Side-chain edits in a nanobody designed against Immunity protein 51

The target is Immunity protein 51 from Isosphaeraceae, possibly a single domain of it: MGGEAYFVAPDACPRRSVSDHVQQLTATGYPCREEADEWGHWVVFDGLESTLNFTVEEGVAVFATFEMAVMNDPPELFDAVERAFAEAGWETGPVEEG

The starting nanobody, numbered sequentially along its chain, is: QVQLQESGGGLVQPGGSLRLSCAASGSLDNTILLGWYRQDPGKGRELVALILGSGRTYYAGSVKGRFTISRDNAKNTVYLEMSSLKPEDTAVYYCNALIRQDDGRVVKFWGQGTQVTVSS

Folding the sequences together gives this model.
């Protein structure tokens, strides 16, 4: 069973790069790194299967989705990711398929 | 249940233009985001353009300056204006919406897709 969450930066939020988000997540105990391609900016967690995908406008992260590999990764990762975005003032929430 | 229906795809020559439309069967109020994605066979879906609930837009680097996303709330319709089309733009284009429901859940809806083929 997998999970998906969305994150949206309101216009009033401080401008942050994907690198800023990677630094924050790494500092919380989940080493990760950015991998950019034609699909945008992916963040992969060392030794884990969950992924974070950022939408970037002129160096600024404006939207992200998180795909949690609940069968393989510790559930604490989801909490850490959600907390990091919430503390940054982003709108967050789970996503269901319609 | 919102249903999304794309239209406007077709065959065009390189350098041509198309306008894609995505008609929603219900209200697009409380939309977190509306978007266009595209997909080549055997690959994942690529984000093409987004319009957030705030009105802010984003474009993939490969289409910036050539494509424009817009919405018409009175018609519950999202548009993608495509110009200066290249063979690399050939794909099935999907409309996508993340909509907050009355009970607070956020639900993702996809359209059926419309084919765009850019070829001489």

All structures and changes in binding described here are predicted, and none is measured.

The first mutant carries S54D in CDR2, which greatly raises predicted affinity over the starting design. The starting binder cannot be placed reliably on the target, whereas the mutant adopts a defined pose in which D54 grazes target D11. So marginal a contact between like charges does not explain the gain. The mutant becomes the parent sequence, the design on which further edits are made and against which they are judged.

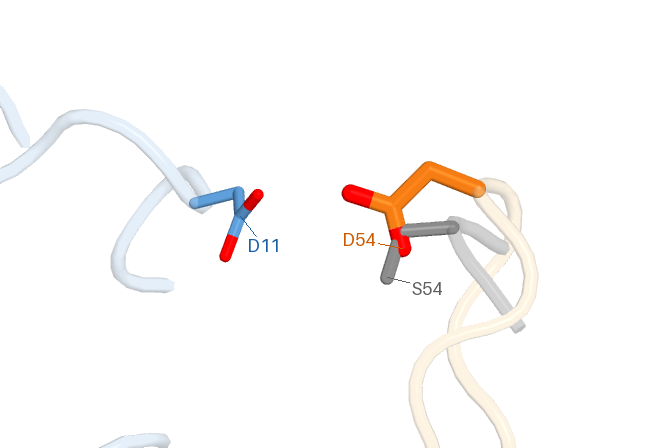
S54D is shown near target D11, with the old side chain gray, the new one orange and the target residue blue. The close-ups each come from a single predicted structure, whose polar contacts are dashed; the text follows the consensus of the predictions, so the two can differ.

Assuming the binder acquires L28I in CDR1, the complex is expected to be about as stable as before. Neither leucine nor its isomer makes lasting contact with the target, which may be why the exchange is tolerated. Binder L50 loses its packing against target F63 at no evident cost. The edit is not retained.

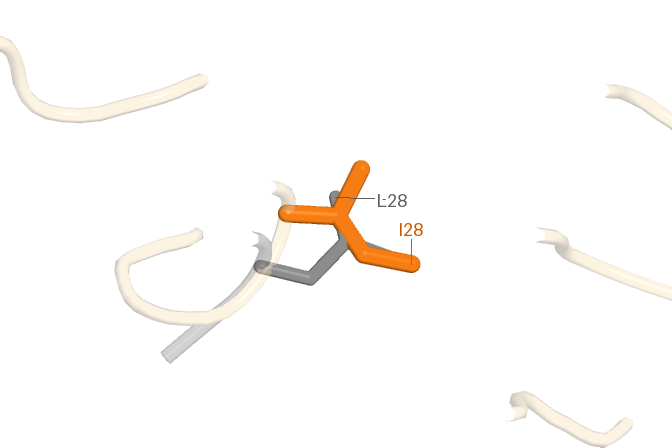
L28I is shown with no target residue near enough to be drawn.

With I32V in place in CDR1, the modelled binder appears to match the parent sequence. Valine is one carbon smaller but keeps the β-branched shape, and it still rests against target Y6. Elsewhere, binder Y58 gains contact with target T55, while binder K43 leaves target W39 and binder K64 loses its salt bridge to target E58. The parent sequence keeps I32.

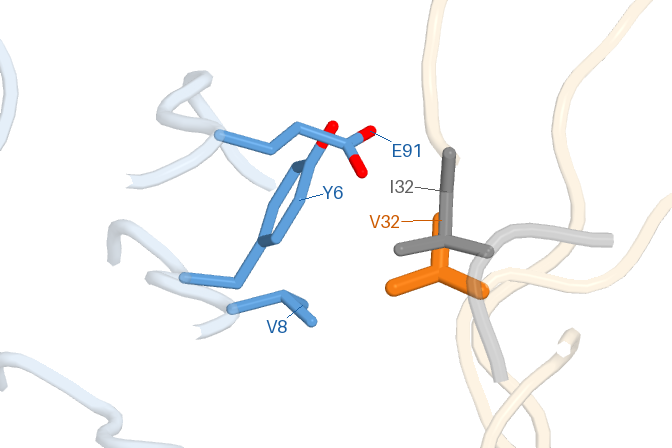
I32V is shown with target Y6, V8 and E91.

Following R56S/R100L/V106I, the nanobody is predicted to bind far more weakly. In the parent sequence, R56 in CDR2 hydrogen-bonds to the backbone of target A9 and lies against P10 and D11. In CDR3, R100 forms a salt bridge with target E91, and V106 touches target Y6 while pairing with the backbone of E96. The mutant has no reliable pose. Removing two arginines that face an acidic target is a plausible cause, although the edits cannot be separated, and all three are discarded.

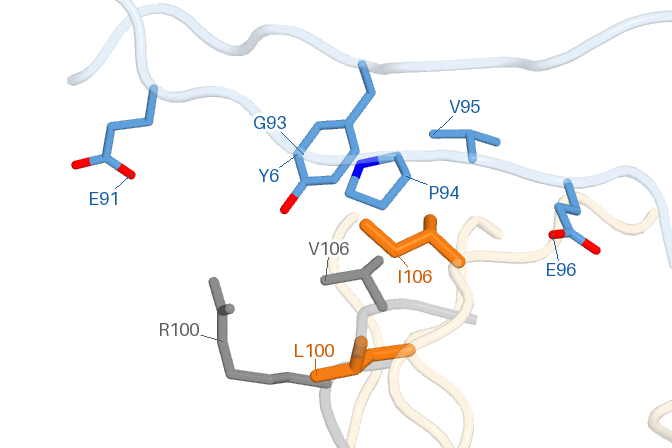
V106I and R100L are shown with target Y6, E91 and G93 to E96.

With the parent sequence as the baseline, L52P/R100I sharply lowers computed affinity. Binder L52, in CDR2, previously lay against target V8 and R100 paired with target E91, but the mutant finds no clear placement. Proline may distort the CDR2 backbone, and isoleucine cannot form a salt bridge, so either edit could be responsible. Neither is kept.

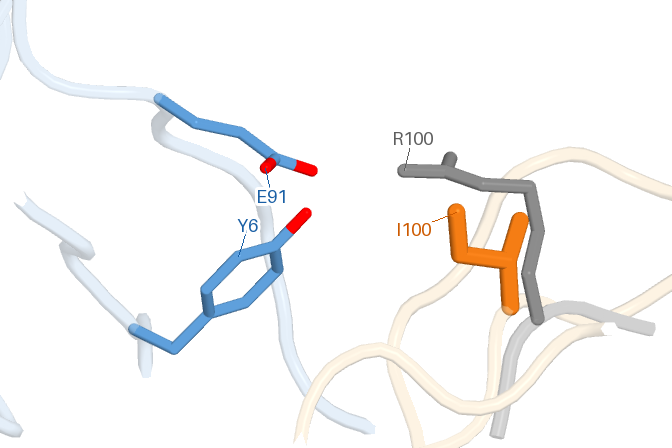
R100I is overlaid on the pose of the parent sequence, beside target Y6 and E91.

If the binder acquires I32L, the complex is predicted to be less stable. Leucine still meets target Y6, but the salt bridge between binder R100 and target E91 disappears. Since valine is tolerated here, β-branching may help position 32 fit without disturbing that ion pair. I32 is retained.

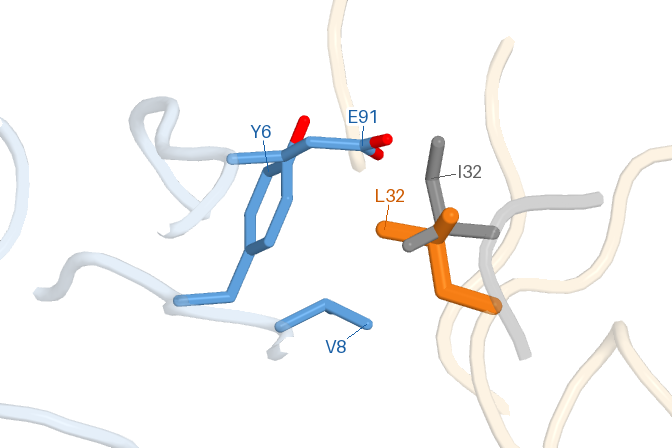
I32L is shown with target Y6, V8 and E91.

With I32Q/L50Y/L98I in place, the binder is expected to fall far short of the parent sequence. All three original residues make nonpolar contacts: I32 and the CDR3 residue L98 with target Y6, and L50 in CDR2 with target T55 and F63. No dependable pose remains. A polar amide, a bulky ring or a shifted branch point could each spoil this packing, and the set is dropped.

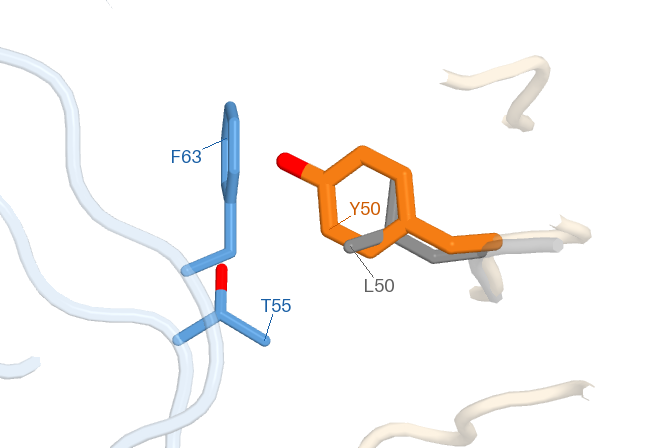
L50Y is overlaid on the pose of the parent sequence, beside target T55 and F63.

Following L50Y/D54G/K108F, modelled binding is much weaker. In the parent sequence, K108 in CDR3 forms a salt bridge with target E4, lies against V95 and shares backbone hydrogen bonds with E96 and G98. Phenylalanine removes the charge, but the mutant also repeats the tyrosine at position 50 and gives up the beneficial D54. Its lack of a defined pose therefore cannot be assigned to one edit, and the parent sequence stands.

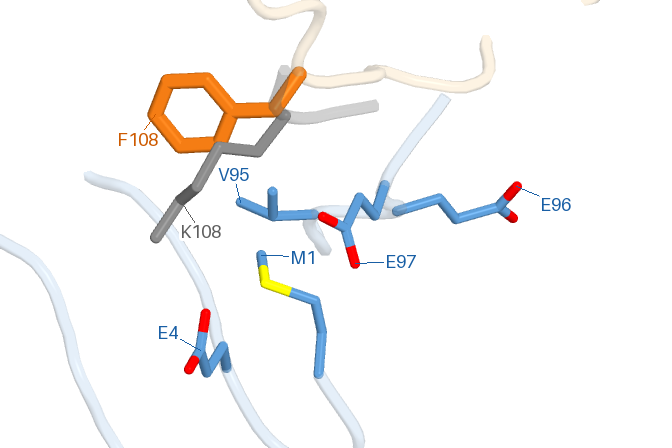
K108F is shown with target M1, E4 and V95 to E97.

Relative to the parent sequence, T31S/L50M/T57I raises predicted affinity. Position 31 in CDR1 has no persistent contact before or after, and position 57 in CDR2 loses only a glancing contact with target E57. Like leucine, M50 sits against target T55 and F63. Its longer, flexible side chain may adapt better to the aromatic ring, though its contribution is not isolated. All three edits enter the parent sequence.

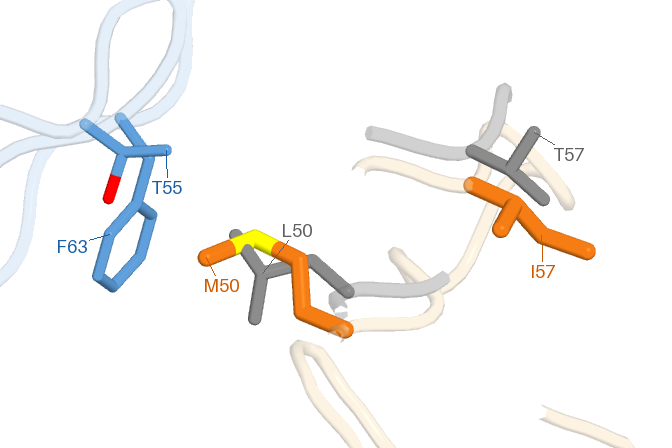
L50M and T57I are shown with target T55 and F63.

Assuming the binder acquires L33A/Y58A, the complex is expected to be more stable. A33 in CDR1 still reaches target F63. In CDR2, Y58 lay against target E57 and V62, whereas A58 only skims T55, V56 and E57. Binder L52 now meets target V62 and F63, and framework R38 meets target W39, while binder R56 leaves target D11. Removing bulk may let neighboring residues settle closer to the target. Both edits are carried forward.

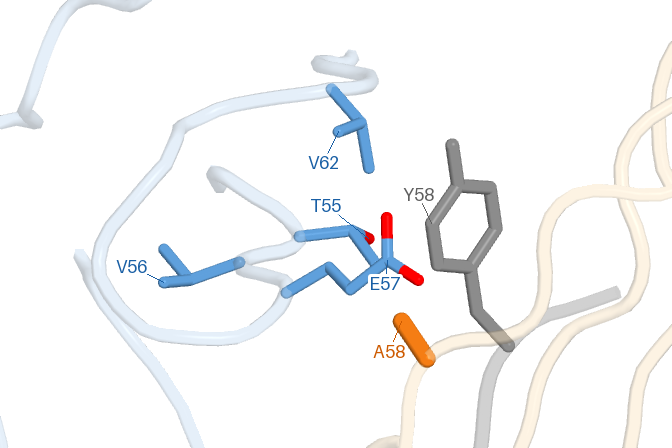
Y58A is shown with target T55, V56, E57 and V62.

With M50T in place, the modelled binder underperforms the new parent sequence by a wide margin. Threonine keeps the contact with target T55 but does not reach F63. The L28I mutant also lost the contact between position 50 and target F63, without penalty, so that loss may not be the whole explanation. A short, polar side chain probably fills this space less well than leucine or methionine. M50 stays.

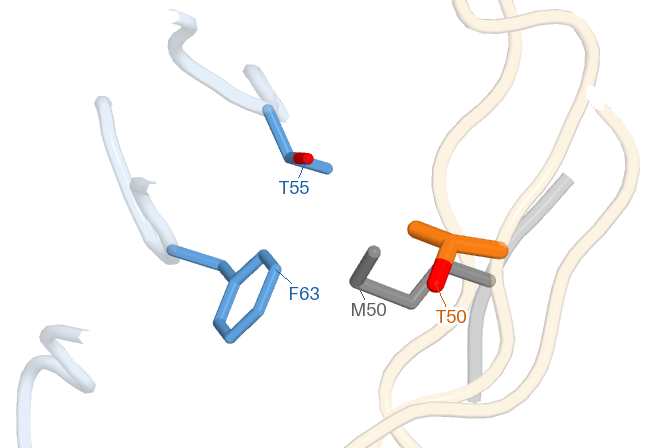
M50T is shown with target T55 and F63.

Following A58E/L98R, the nanobody is computed to bind far more weakly. L98 had been nestled against target Y6, F63 and V95, a hydrophobic patch that probably accommodates a charged arginine poorly. Glutamate at binder position 58 could also be repelled by target E57, which the alanine brushed. The mutant cannot be placed with confidence and is set aside.

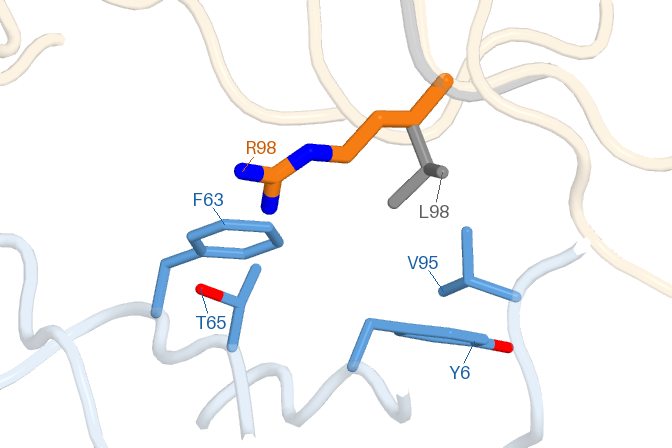
L98R is overlaid on the pose of the parent sequence, among target Y6, F63, T65 and V95.

Taking the parent sequence as the baseline, I32L/L52Y/F109W greatly lowers expected affinity. Before the edits, I32 contacts target Y6, L52 contacts target V62 and F63, and F109 in CDR3 covers target G98. Afterwards no convincing pose emerges. I32L was already unfavorable alone, and the larger aromatic side chains may add crowding. None of the edits is adopted.

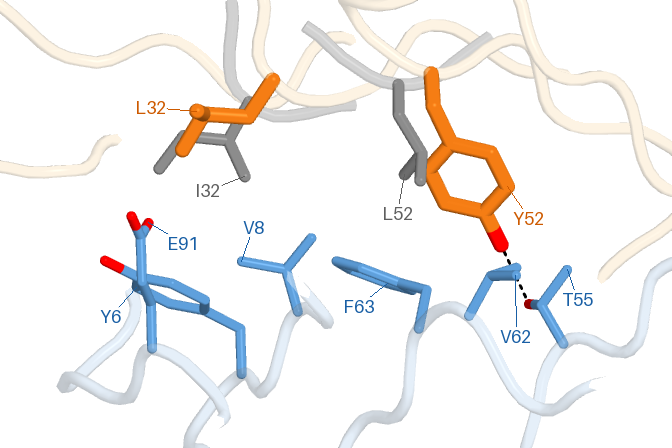
L52Y and I32L are shown with target Y6, V8, T55, V62, F63 and E91.

Should the binder acquire I32W/R100L, the complex is predicted to be far less stable. W32 spreads from target Y6 onto V8, E91 and T92, but L100 loses both the hydrogen bond to target Y6 and the salt bridge to E91. Binder A33, L98 and V106 also part from target F63, V95 and Y6, respectively. A new backbone hydrogen bond from V106 to target P94 and contact between K108 and target Y6 do not compensate. The arginine's absence, displacement by the large indole, or both may account for the result. The parent sequence is unchanged.

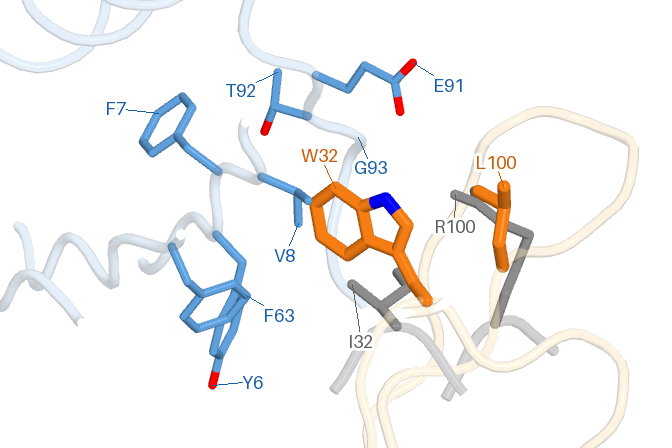
I32W and R100L are shown with target Y6 to V8, F63 and E91 to G93.

With I57R/V106W in place, the binder is predicted to roughly match the parent sequence. Position 57 only brushes target E57 as either residue. W106 keeps the contact with target Y6 and the backbone bond to E96, extends over V8, E91, T92, G93 and V95, and adds a backbone bond to P94. Binder I32 and L52 gain target V8, and R56 regains target D11. However, I32 leaves target Y6, L98 leaves target V95, and R100 loses its hydrogen bond to target Y6. The gains and losses seem to cancel, and the edits are not kept.

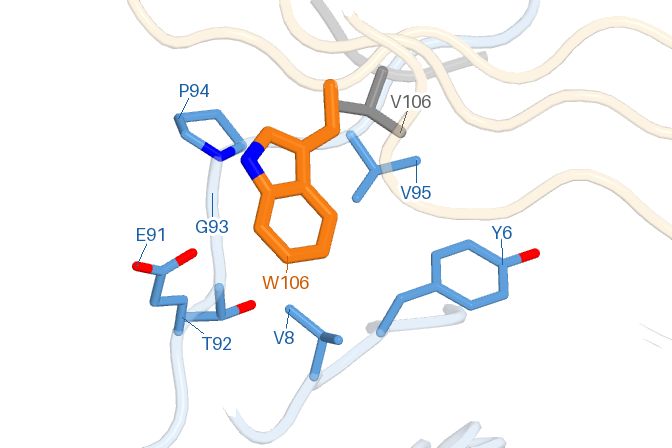
V106W is shown with target Y6, V8 and E91 to V95.

Following L52D/L98F, predicted binding is much weaker. D52 scarcely reaches target V62 and loses F63, offering a carboxylate where leucine supplied nonpolar surface. F98 keeps target F63 and V95 but exchanges Y6 for T65, and binder R56 gains contact with target V62. Either edit could impair the hydrophobic center of the interface, and both are rejected.

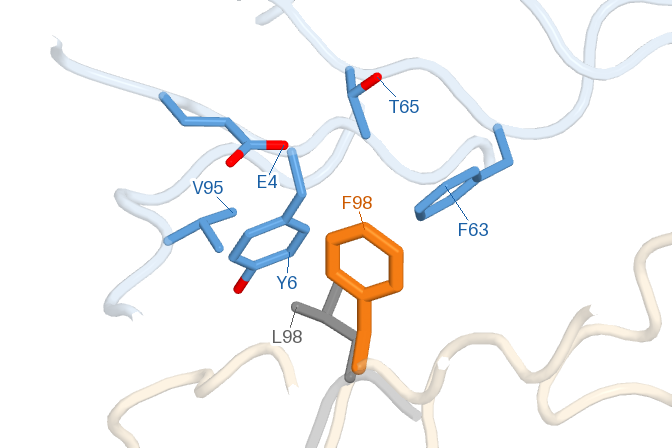
L98F is shown with target E4, Y6, F63, T65 and V95.

The best design combines T31S/L33A/L50M/S54D/T57I/Y58A. It is predicted to bind far better than the starting nanobody, with moderate confidence in the modelled interface. Its sequence is: QVQLQESGGGLVQPGGSLRLSCAASGSLDNSIALGWYRQDPGKGRELVAMILGDGRIAYAGSVKGRFTISRDNAKNTVYLEMSSLKPEDTAVYYCNALIRQDDGRVVKFWGQGTQVTVSS

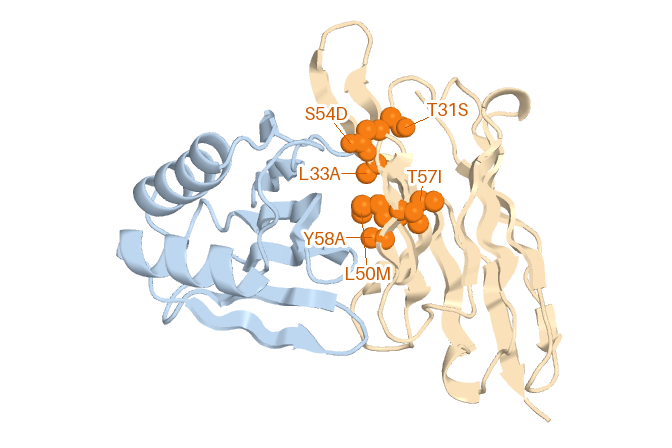
The final complex is shown with the target pale blue, the binder pale orange and the side chains that differ from the start as orange spheres.

The predictions favor a binder that covers target Y6, F63 and their neighbors with medium-sized nonpolar side chains. Binder position 32 suits isoleucine or valine against target Y6, position 50 suits methionine against T55 and F63, and leucines at 52 and 98 extend the cover to target V62 and V95. Alanines at binder positions 33 and 58 are favored as a pair, and aspartate at 54 is strongly favored for reasons the contacts leave open.

Around this center the target is acidic, and the models meet it with basic residues. Binder R100 pairs with target E91, K108 with E4 and E97, R105 with E96, and K64 with E58. The R100 pairing has the most support, whereas the K64 pairing appears dispensable. Binder V106 and K108 also hold the target's C-terminal stretch through backbone hydrogen bonds, and R56 bonds to the backbone of target A9. The predictions disfavor leucine at binder position 32 and threonine at 50. On the less direct evidence of combined edits, they also argue against removing R100 or K108 and against placing charges or large rings in the hydrophobic center. Additional contact offers no predicted advantage when it displaces packing already in place.